The binder, a nanobody, covers two kinds of surface on a DUF2783 domain-containing protein: a helical face mixing acidic and hydrophobic side chains, and a long, arginine-bearing loop near the C-terminus.

Target sequence: MTLNTQPNLARPDDFYEALIDMHRDLDDAQSQSANAQLILLLANHIGDHATLLEAIRYAREGVIDMPARNGEARPLAA

Starting nanobody: QVQLVESGGGLVQAGGSLRLSCGASGTTSSFSLMGWYRQASGKQRELVASIFSSGRTDYADSVKGRFTISRDNAKNTVYLQMNSLKPEDTAVYYCKAVEFEIPFEYDYWGQGTQVTVSS

Structure prediction before any mutation:
Amino acid sequence: MTLNTQPNLARPDDFYEALIDMHRDLDDAQSQSANAQLILLLANHIGDHATLLEAIRYAREGVIDMPARNGEARPLAA
Amino acid sequence: QVQLVESGGGLVQAGGSLRLSCGASGTTSSFSLMGWYRQASGKQRELVASIFSSGRTDYADSVKGRFTISRDNAKNTVYLQMNSLKPEDTAVYYCKAVEFEIPFEYDYWGQGTQVTVSS
Repeated sequence: MTLNTQPNLARPDDFYEALIDMHRDLDDAQSQSANAQLILLLANHIGDHATLLEAIRYAREGVIDMPARNGEARPLAA
Repeated sequence: QVQLVESGGGLVQAGGSLRLSCGASGTTSSFSLMGWYRQASGKQRELVASIFSSGRTDYADSVKGRFTISRDNAKNTVYLQMNSLKPEDTAVYYCKAVEFEIPFEYDYWGQGTQVTVSS
């Protein structure tokens, strides 16, 4: 199994809205904890070690080497 | 690339109305979230209103009941109907659009349009 980097969400806009709602009324520490718990729940559901390590590598590289676009890119949940 | 262009600002008497528009070009995708922010002289930029592609809206307490945000997803355009304007609403109004593309959100901003409410 390899990491899928192509569009795969059935309802991307609805999912985005739910993620923003998860942070409503949370302080920064709570928001970081919520993100971590969500990551672990999703990672447990995926299960495949090689895929998870690839995802970790992409996440690290993404914040070090932000993609060039004319918009301000940021990790989700800001 | 993506460009946001605001229009509809101007000078208006207190109690009056204005309608702001913001059109997006340079993309065929819809935005997951669009909104309006404002910045009064000497103050921090603040959220005025936002609208998800679902049509769900959020408003700053100071504008609830007076301002209405709406969007036309087919045109990638967001509107702000501002009624019962007060001098305190005087600010530069900025359009924002958010593109959700895992693993990032991309924020785009317009150049701003001045709204001045005289007493």

With each chain numbered sequentially, not by antibody convention, CDR1 and CDR2 meet the target helix around Asp13, Tyr16 and Glu17, while CDR3 follows the target loop from Met66 to Leu76. All structures and binding outcomes here are computed, not measured. Each candidate alters the best design so far, the incumbent.

The first candidate combines Phe52→Tyr in CDR2 with Phe104→Leu in CDR3. Phe52 rests on target Tyr16, Glu17 and Ile20, and Phe104 on target Gly62, Met66 and Pro67. The pair is predicted to underperform the incumbent. No reliable binding geometry emerges, so neither the added hydroxyl nor the lost ring can be singled out.

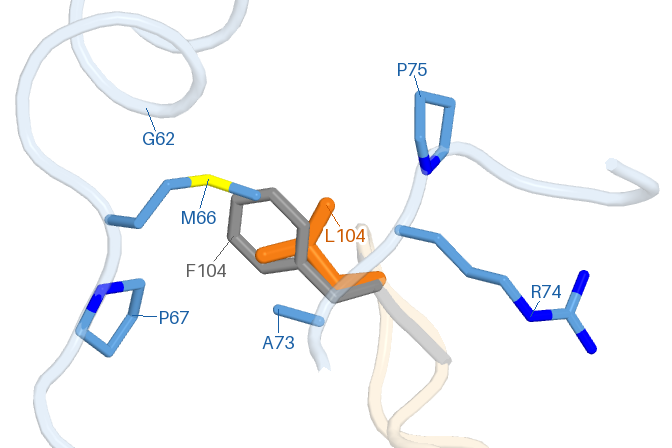
Phe104→Leu near target Gly62, Met66 and Pro67, with the old side chain gray, the new one orange and target residues blue. In every panel, a dashed line is a polar contact in that particular model; the text goes by what most predictions agree on, which may be fewer bonds.

Next come Glu105→Gln and Tyr106→Lys in CDR3. Glu105 hydrogen-bonds to target Tyr16 and holds target Arg74 by backbone pairing and a salt bridge; Tyr106 lies against target Arg69 and Ala73. What these changes do is reduce predicted binding. The pose is uncertain, but lysine may be unwelcome beside the target's arginines.

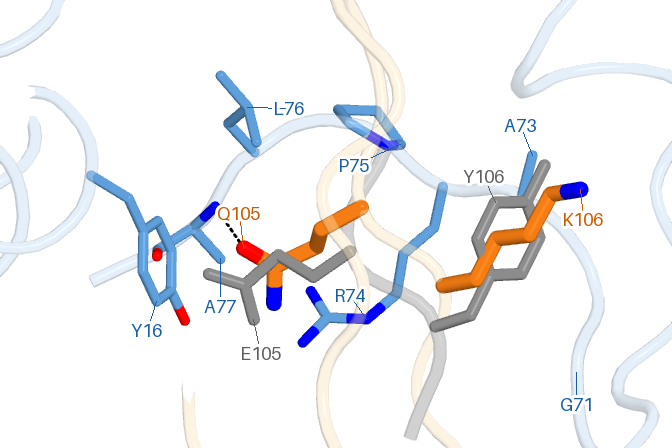
Glu105→Gln and Tyr106→Lys near target Tyr16, Ala73 and Arg74.

Phe100→Leu alters a CDR3 contact with target Leu9, Pro12, Tyr16 and Leu76, while Tyr106→Asp replaces the ring beside target Arg69. Modeling suggests that the pair loosens binding. No dependable pose results, possibly because both changes remove aromatic surface.

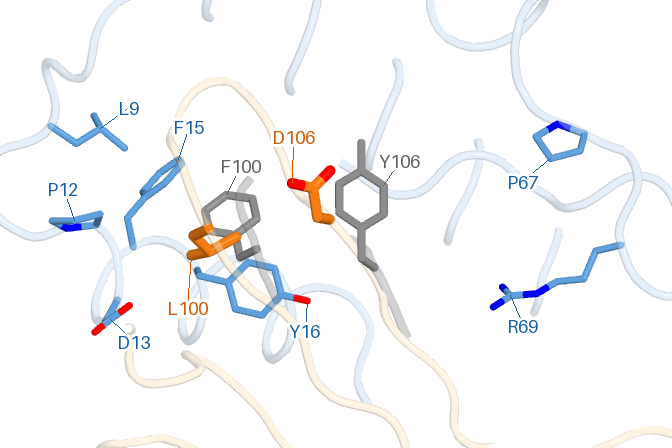
Phe100→Leu and Tyr106→Asp near target Leu9, Tyr16 and Arg69.

Phe104→Gly and Tyr106→Ile replace the rings lying on target Pro67 and Ala73, respectively. This candidate's predicted standing is below the incumbent's. Its contacts are unresolved, though glycine would be expected to give up packing and make CDR3 more flexible.

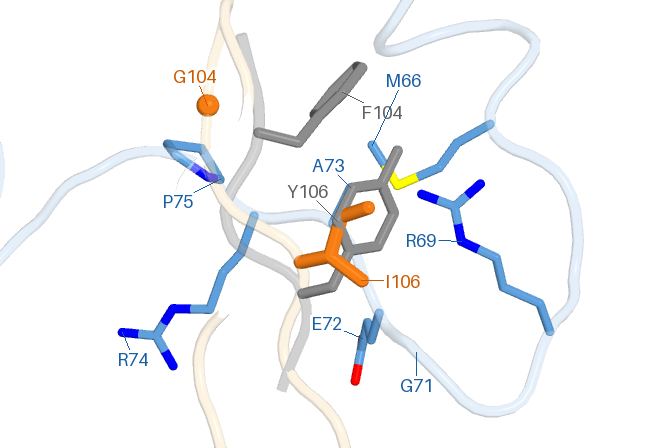
Phe104→Gly and Tyr106→Ile near target Met66, Arg69 and Ala73.

Tyr106→Ile now accompanies Phe52→Ser, altering contacts with both the target loop and the helix around target Ile20. The effect is to reduce predicted binding. The nanobody cannot be placed with confidence; smaller side chains may cover both patches less well.

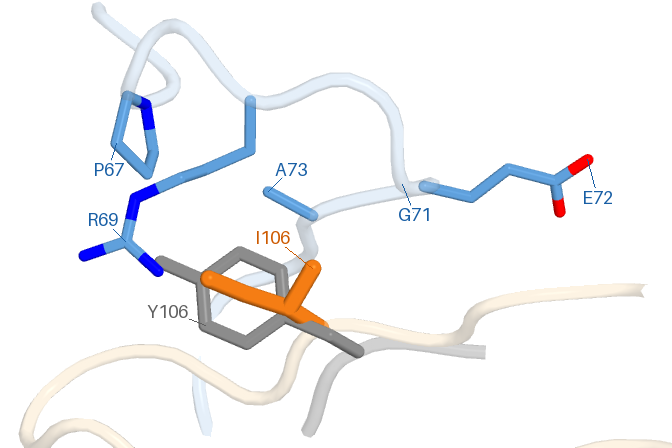
Tyr106→Ile near target Arg69 and Ala73.

Ser32→Asp in CDR1 is paired with Tyr108→Phe in CDR3. Ser32 hydrogen-bonds to target Asp13, and Tyr108 leans on target Asn70 and Gly71. Modeling suggests looser binding than the incumbent's. Repulsion between the new carboxylate and target Asp13 is plausible, but there is no trustworthy pose to confirm it.

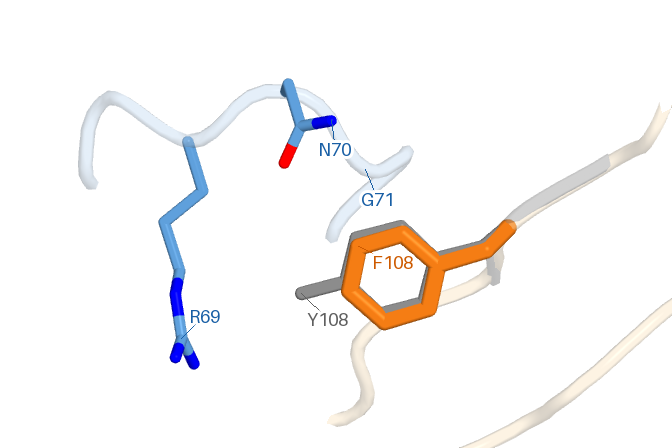
Tyr108→Phe, overlaid on the earlier design's pose, near target Arg69, Asn70 and Gly71.

Tyr106→Trp and Asp107→Glu alter neighboring residues. Tyr106 touches target Arg69 and Ala73, while Asp107 pairs with the backbone of target Glu72 and forms a salt bridge with target Arg74. This candidate is predicted to outperform the incumbent and replaces it. Trp106 spreads onto target Met66, Pro67, Gly71 and Glu72 as well, and Glu107 keeps the old interactions while adding packing against target Arg74. The broad indole probably suits this loop, although the two contributions cannot be separated.

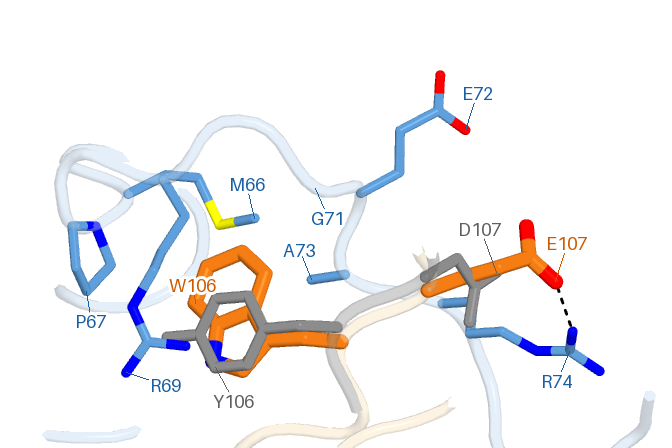
Tyr106→Trp and Asp107→Glu along the target loop, including Met66, Arg69 and Arg74.

Glu105→Lys reverses the charge of the residue that hydrogen-bonds to target Tyr16 and forms a salt bridge with target Arg74. What this does is boost predicted binding, and it is carried forward. Lys105 loses both interactions but keeps its backbone pairing with target Arg74 and gains a hydrogen bond to the backbone of target Pro75. Binder Leu33 and Phe100 now reach target Ile20, while binder Ser32 loses its contacts. The salt bridge appears dispensable, and the gain may come from the new bond or the repacking.

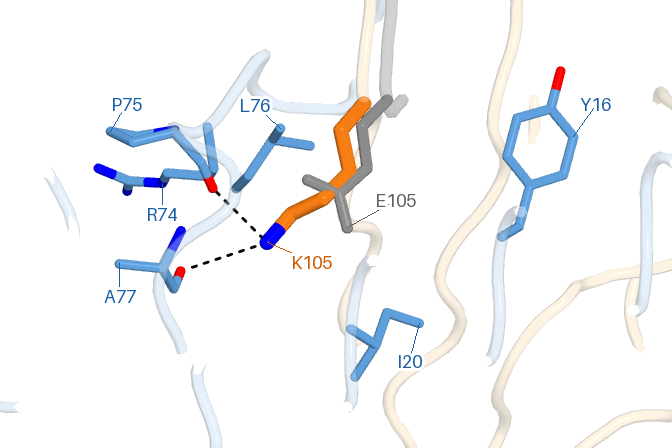
Glu105→Lys near target Tyr16, Arg74 and Pro75.

Glu101→Leu and Trp106→Gly replace, respectively, a salt bridge partner of target Arg69 and the indole lying along the target loop. Modeling suggests that binding becomes far looser. No convincing pose remains, plausibly because charge pairing and broad packing disappear together.

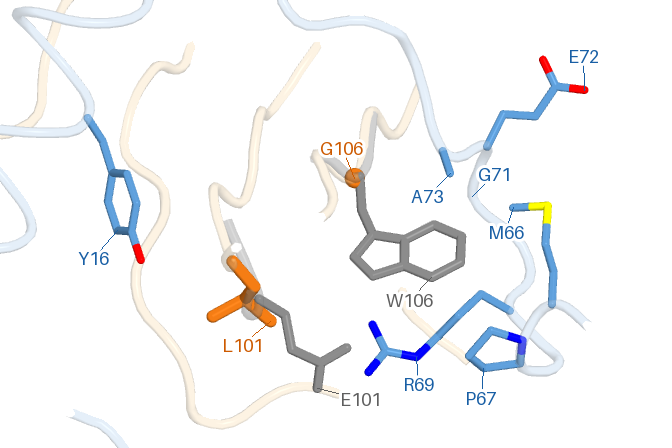
Trp106→Gly and Glu101→Leu, overlaid on the earlier design's pose, near target Met66, Arg69 and Ala73.

Phe31→Trp changes a CDR1 residue with no consistent target contact, and Asp58→Asn neutralizes a CDR2 salt bridge to target Arg24. The pair outperforms the incumbent in prediction, and both are kept. Neither new residue touches the target steadily, so the contacts do not explain the gain.

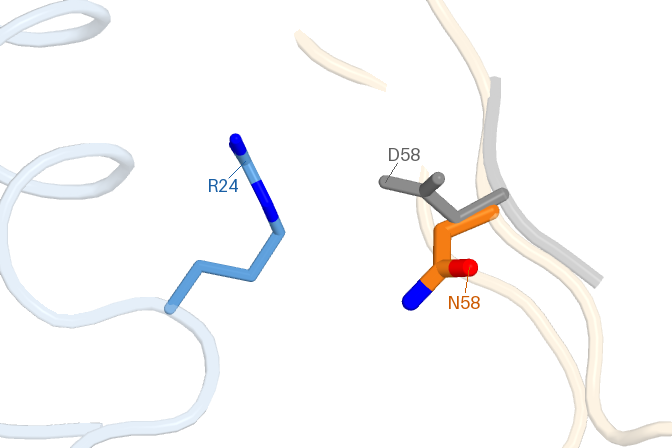
Asp58→Asn near target Arg24.

Arg56→Asn comes with Ile102→Phe. Arg56 forms salt bridges with target Glu17 and Asp21, whereas Ile102 only grazes target Leu9 and Tyr16. What the pair does is reduce expected binding. Asn56 hydrogen-bonds to target Glu17 and Phe102 reaches target Thr5, which probably fails to repay the lost charge pairing.

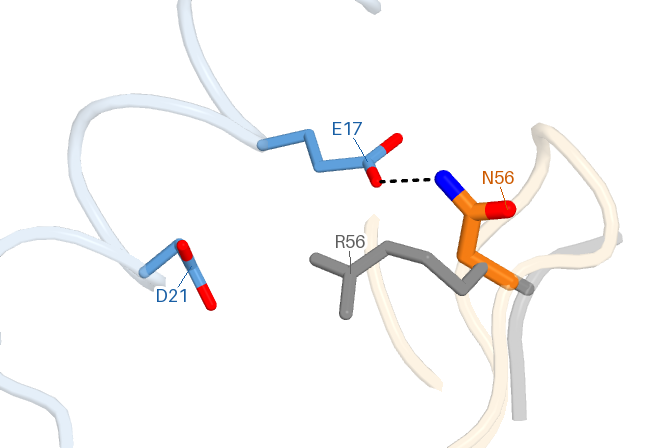
Arg56→Asn near target Glu17 and Asp21.

Ser30→Phe and Ser54→Arg enlarge two small residues, the first brushing target Asp13 and the second hydrogen-bonding to target Glu17. The modeled complex suggests that they loosen binding. Both now press against target Asp13, and Arg54 trades its hydrogen bond for a salt bridge with target Asp14. Crowding a carboxylate may cost more than that bridge returns.

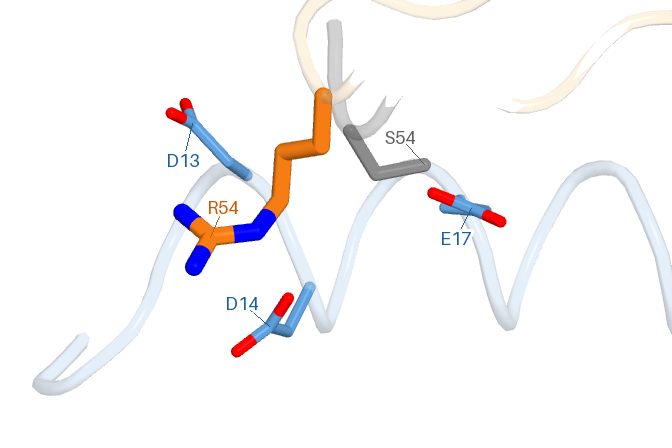
Ser54→Arg near target Asp13, Asp14 and Glu17.

Phe52→Ala trims the ring on target Glu17 and Ile20, and Ser53→Asn extends a residue just within reach of target Asp13. Their predicted standing is below the incumbent's. Asn53 gains a hydrogen bond to that aspartate, but Ala52 no longer reaches target Ile20, and the lost hydrophobic contact likely dominates.

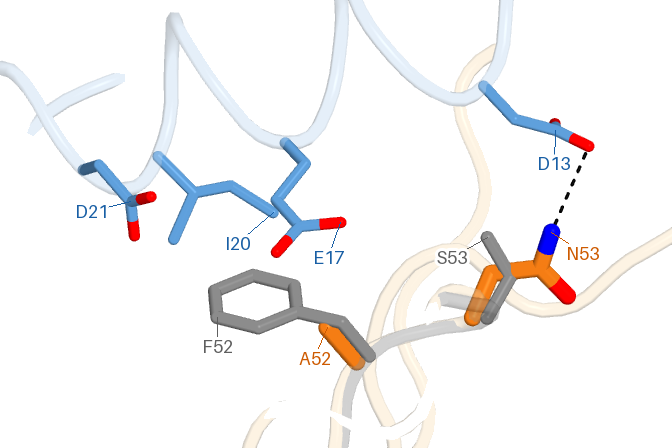
Phe52→Ala and Ser53→Asn near target Asp13, Glu17 and Ile20.

Phe100→Tyr is combined with Phe104→Lys. Phe100 sits against target Tyr16, Ile20 and Leu76, and Phe104 against target Gly62 and Pro67. The effect is to reduce predicted binding sharply. The arrangement of the complex is uncertain, but polar groups may suit these largely nonpolar patches poorly.

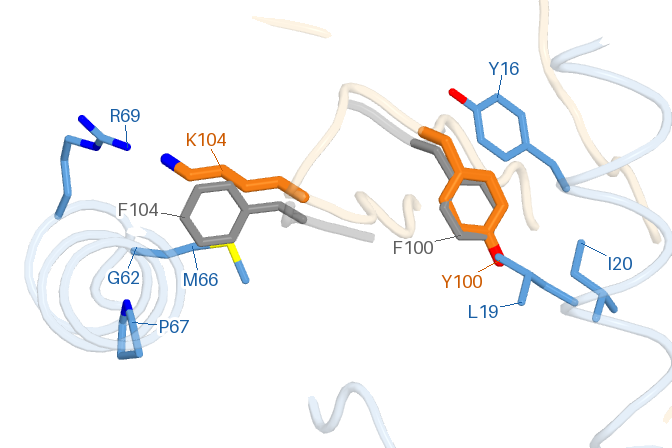
Phe100→Tyr and Phe104→Lys near target Tyr16, Ile20, Gly62 and Pro67.

Phe52→Val and Phe100→Tyr alter two rings that both touch target Ile20. The modeled complex suggests weaker binding than the incumbent's. Val52 retains its partners, whereas Tyr100 keeps target Tyr16 but loses target Ile20 and Leu76. Contacts gained elsewhere, including a salt bridge from binder Glu99 to target Arg69, apparently do not compensate. The hydroxyl may disturb hydrophobic packing, though the smaller valine could also contribute.

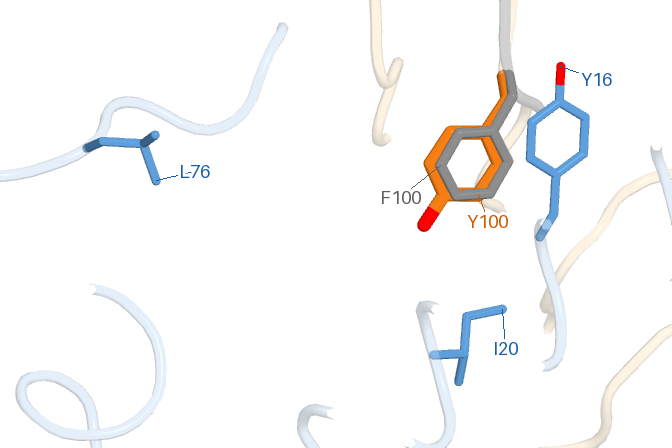
Phe100→Tyr near target Tyr16, Ile20 and Leu76.

Ser53→His accompanies Glu107→Gln. Ser53 lightly touches target Asp13, while Glu107 pairs with the backbone of target Glu72 and rests on target Arg74, by now without a salt bridge. This candidate is predicted to outperform the incumbent and takes its place. His53 both hydrogen-bonds to and packs against target Asp13, Gln107 preserves the existing contacts, and binder Phe104 regains target Met66. Either the histidine's closer fit or the removal of negative charge could be responsible.

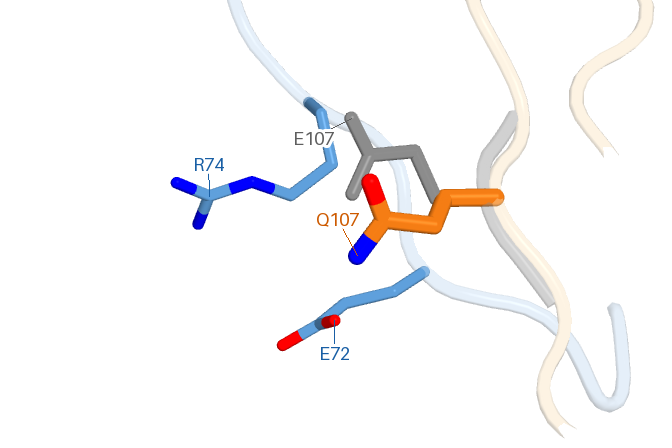
Glu107→Gln near target Glu72 and Arg74.

That candidate is the best overall, carrying Phe31→Trp, Ser53→His, Asp58→Asn, Glu105→Lys, Tyr106→Trp and Asp107→Gln. It is predicted to bind far better than the starting nanobody, with a confidently modeled interface.

Final nanobody: QVQLVESGGGLVQAGGSLRLSCGASGTTSSWSLMGWYRQASGKQRELVASIFHSGRTNYADSVKGRFTISRDNAKNTVYLQMNSLKPEDTAVYYCKAVEFEIPFKWQYWGQGTQVTVSS

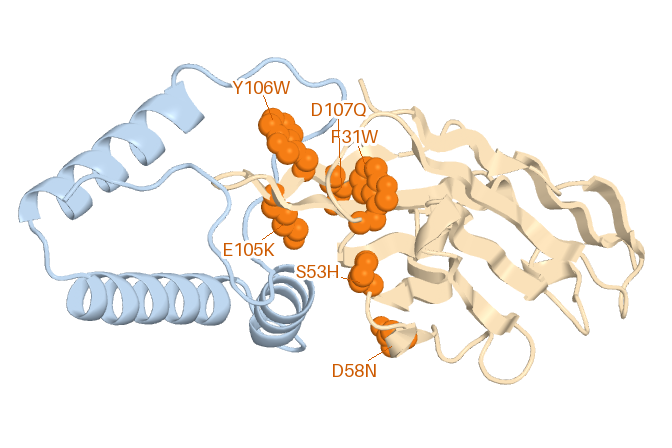
The whole final complex, with the target pale blue, the binder pale orange and side chains that differ from the start as orange spheres.

Against this target, the predictions favor aromatic side chains at the main packing positions: Phe52 on target Glu17 and Ile20, Phe100 on target Tyr16, Ile20 and Leu76, Phe104 on target Gly62, Met66 and Pro67, and Trp106 along the target loop. Every candidate that shrinks one of these fares worse, although each includes a second change.

On the acidic helix, they favor hydrogen-bond donors and positive charge: His53 for target Asp13, Ser54 for target Glu17, and Arg56 for target Glu17 and Asp21. Along the loop, Glu101 pairs with target Arg69, while binder positions 105 and 107 bond backbone to backbone and need no acid; lysine at 105 is the only improvement shown in isolation. The predictions argue, more tentatively, against polar groups at binder positions 100 and 104, an acid at 32, and added bulk at 30 and 54 together.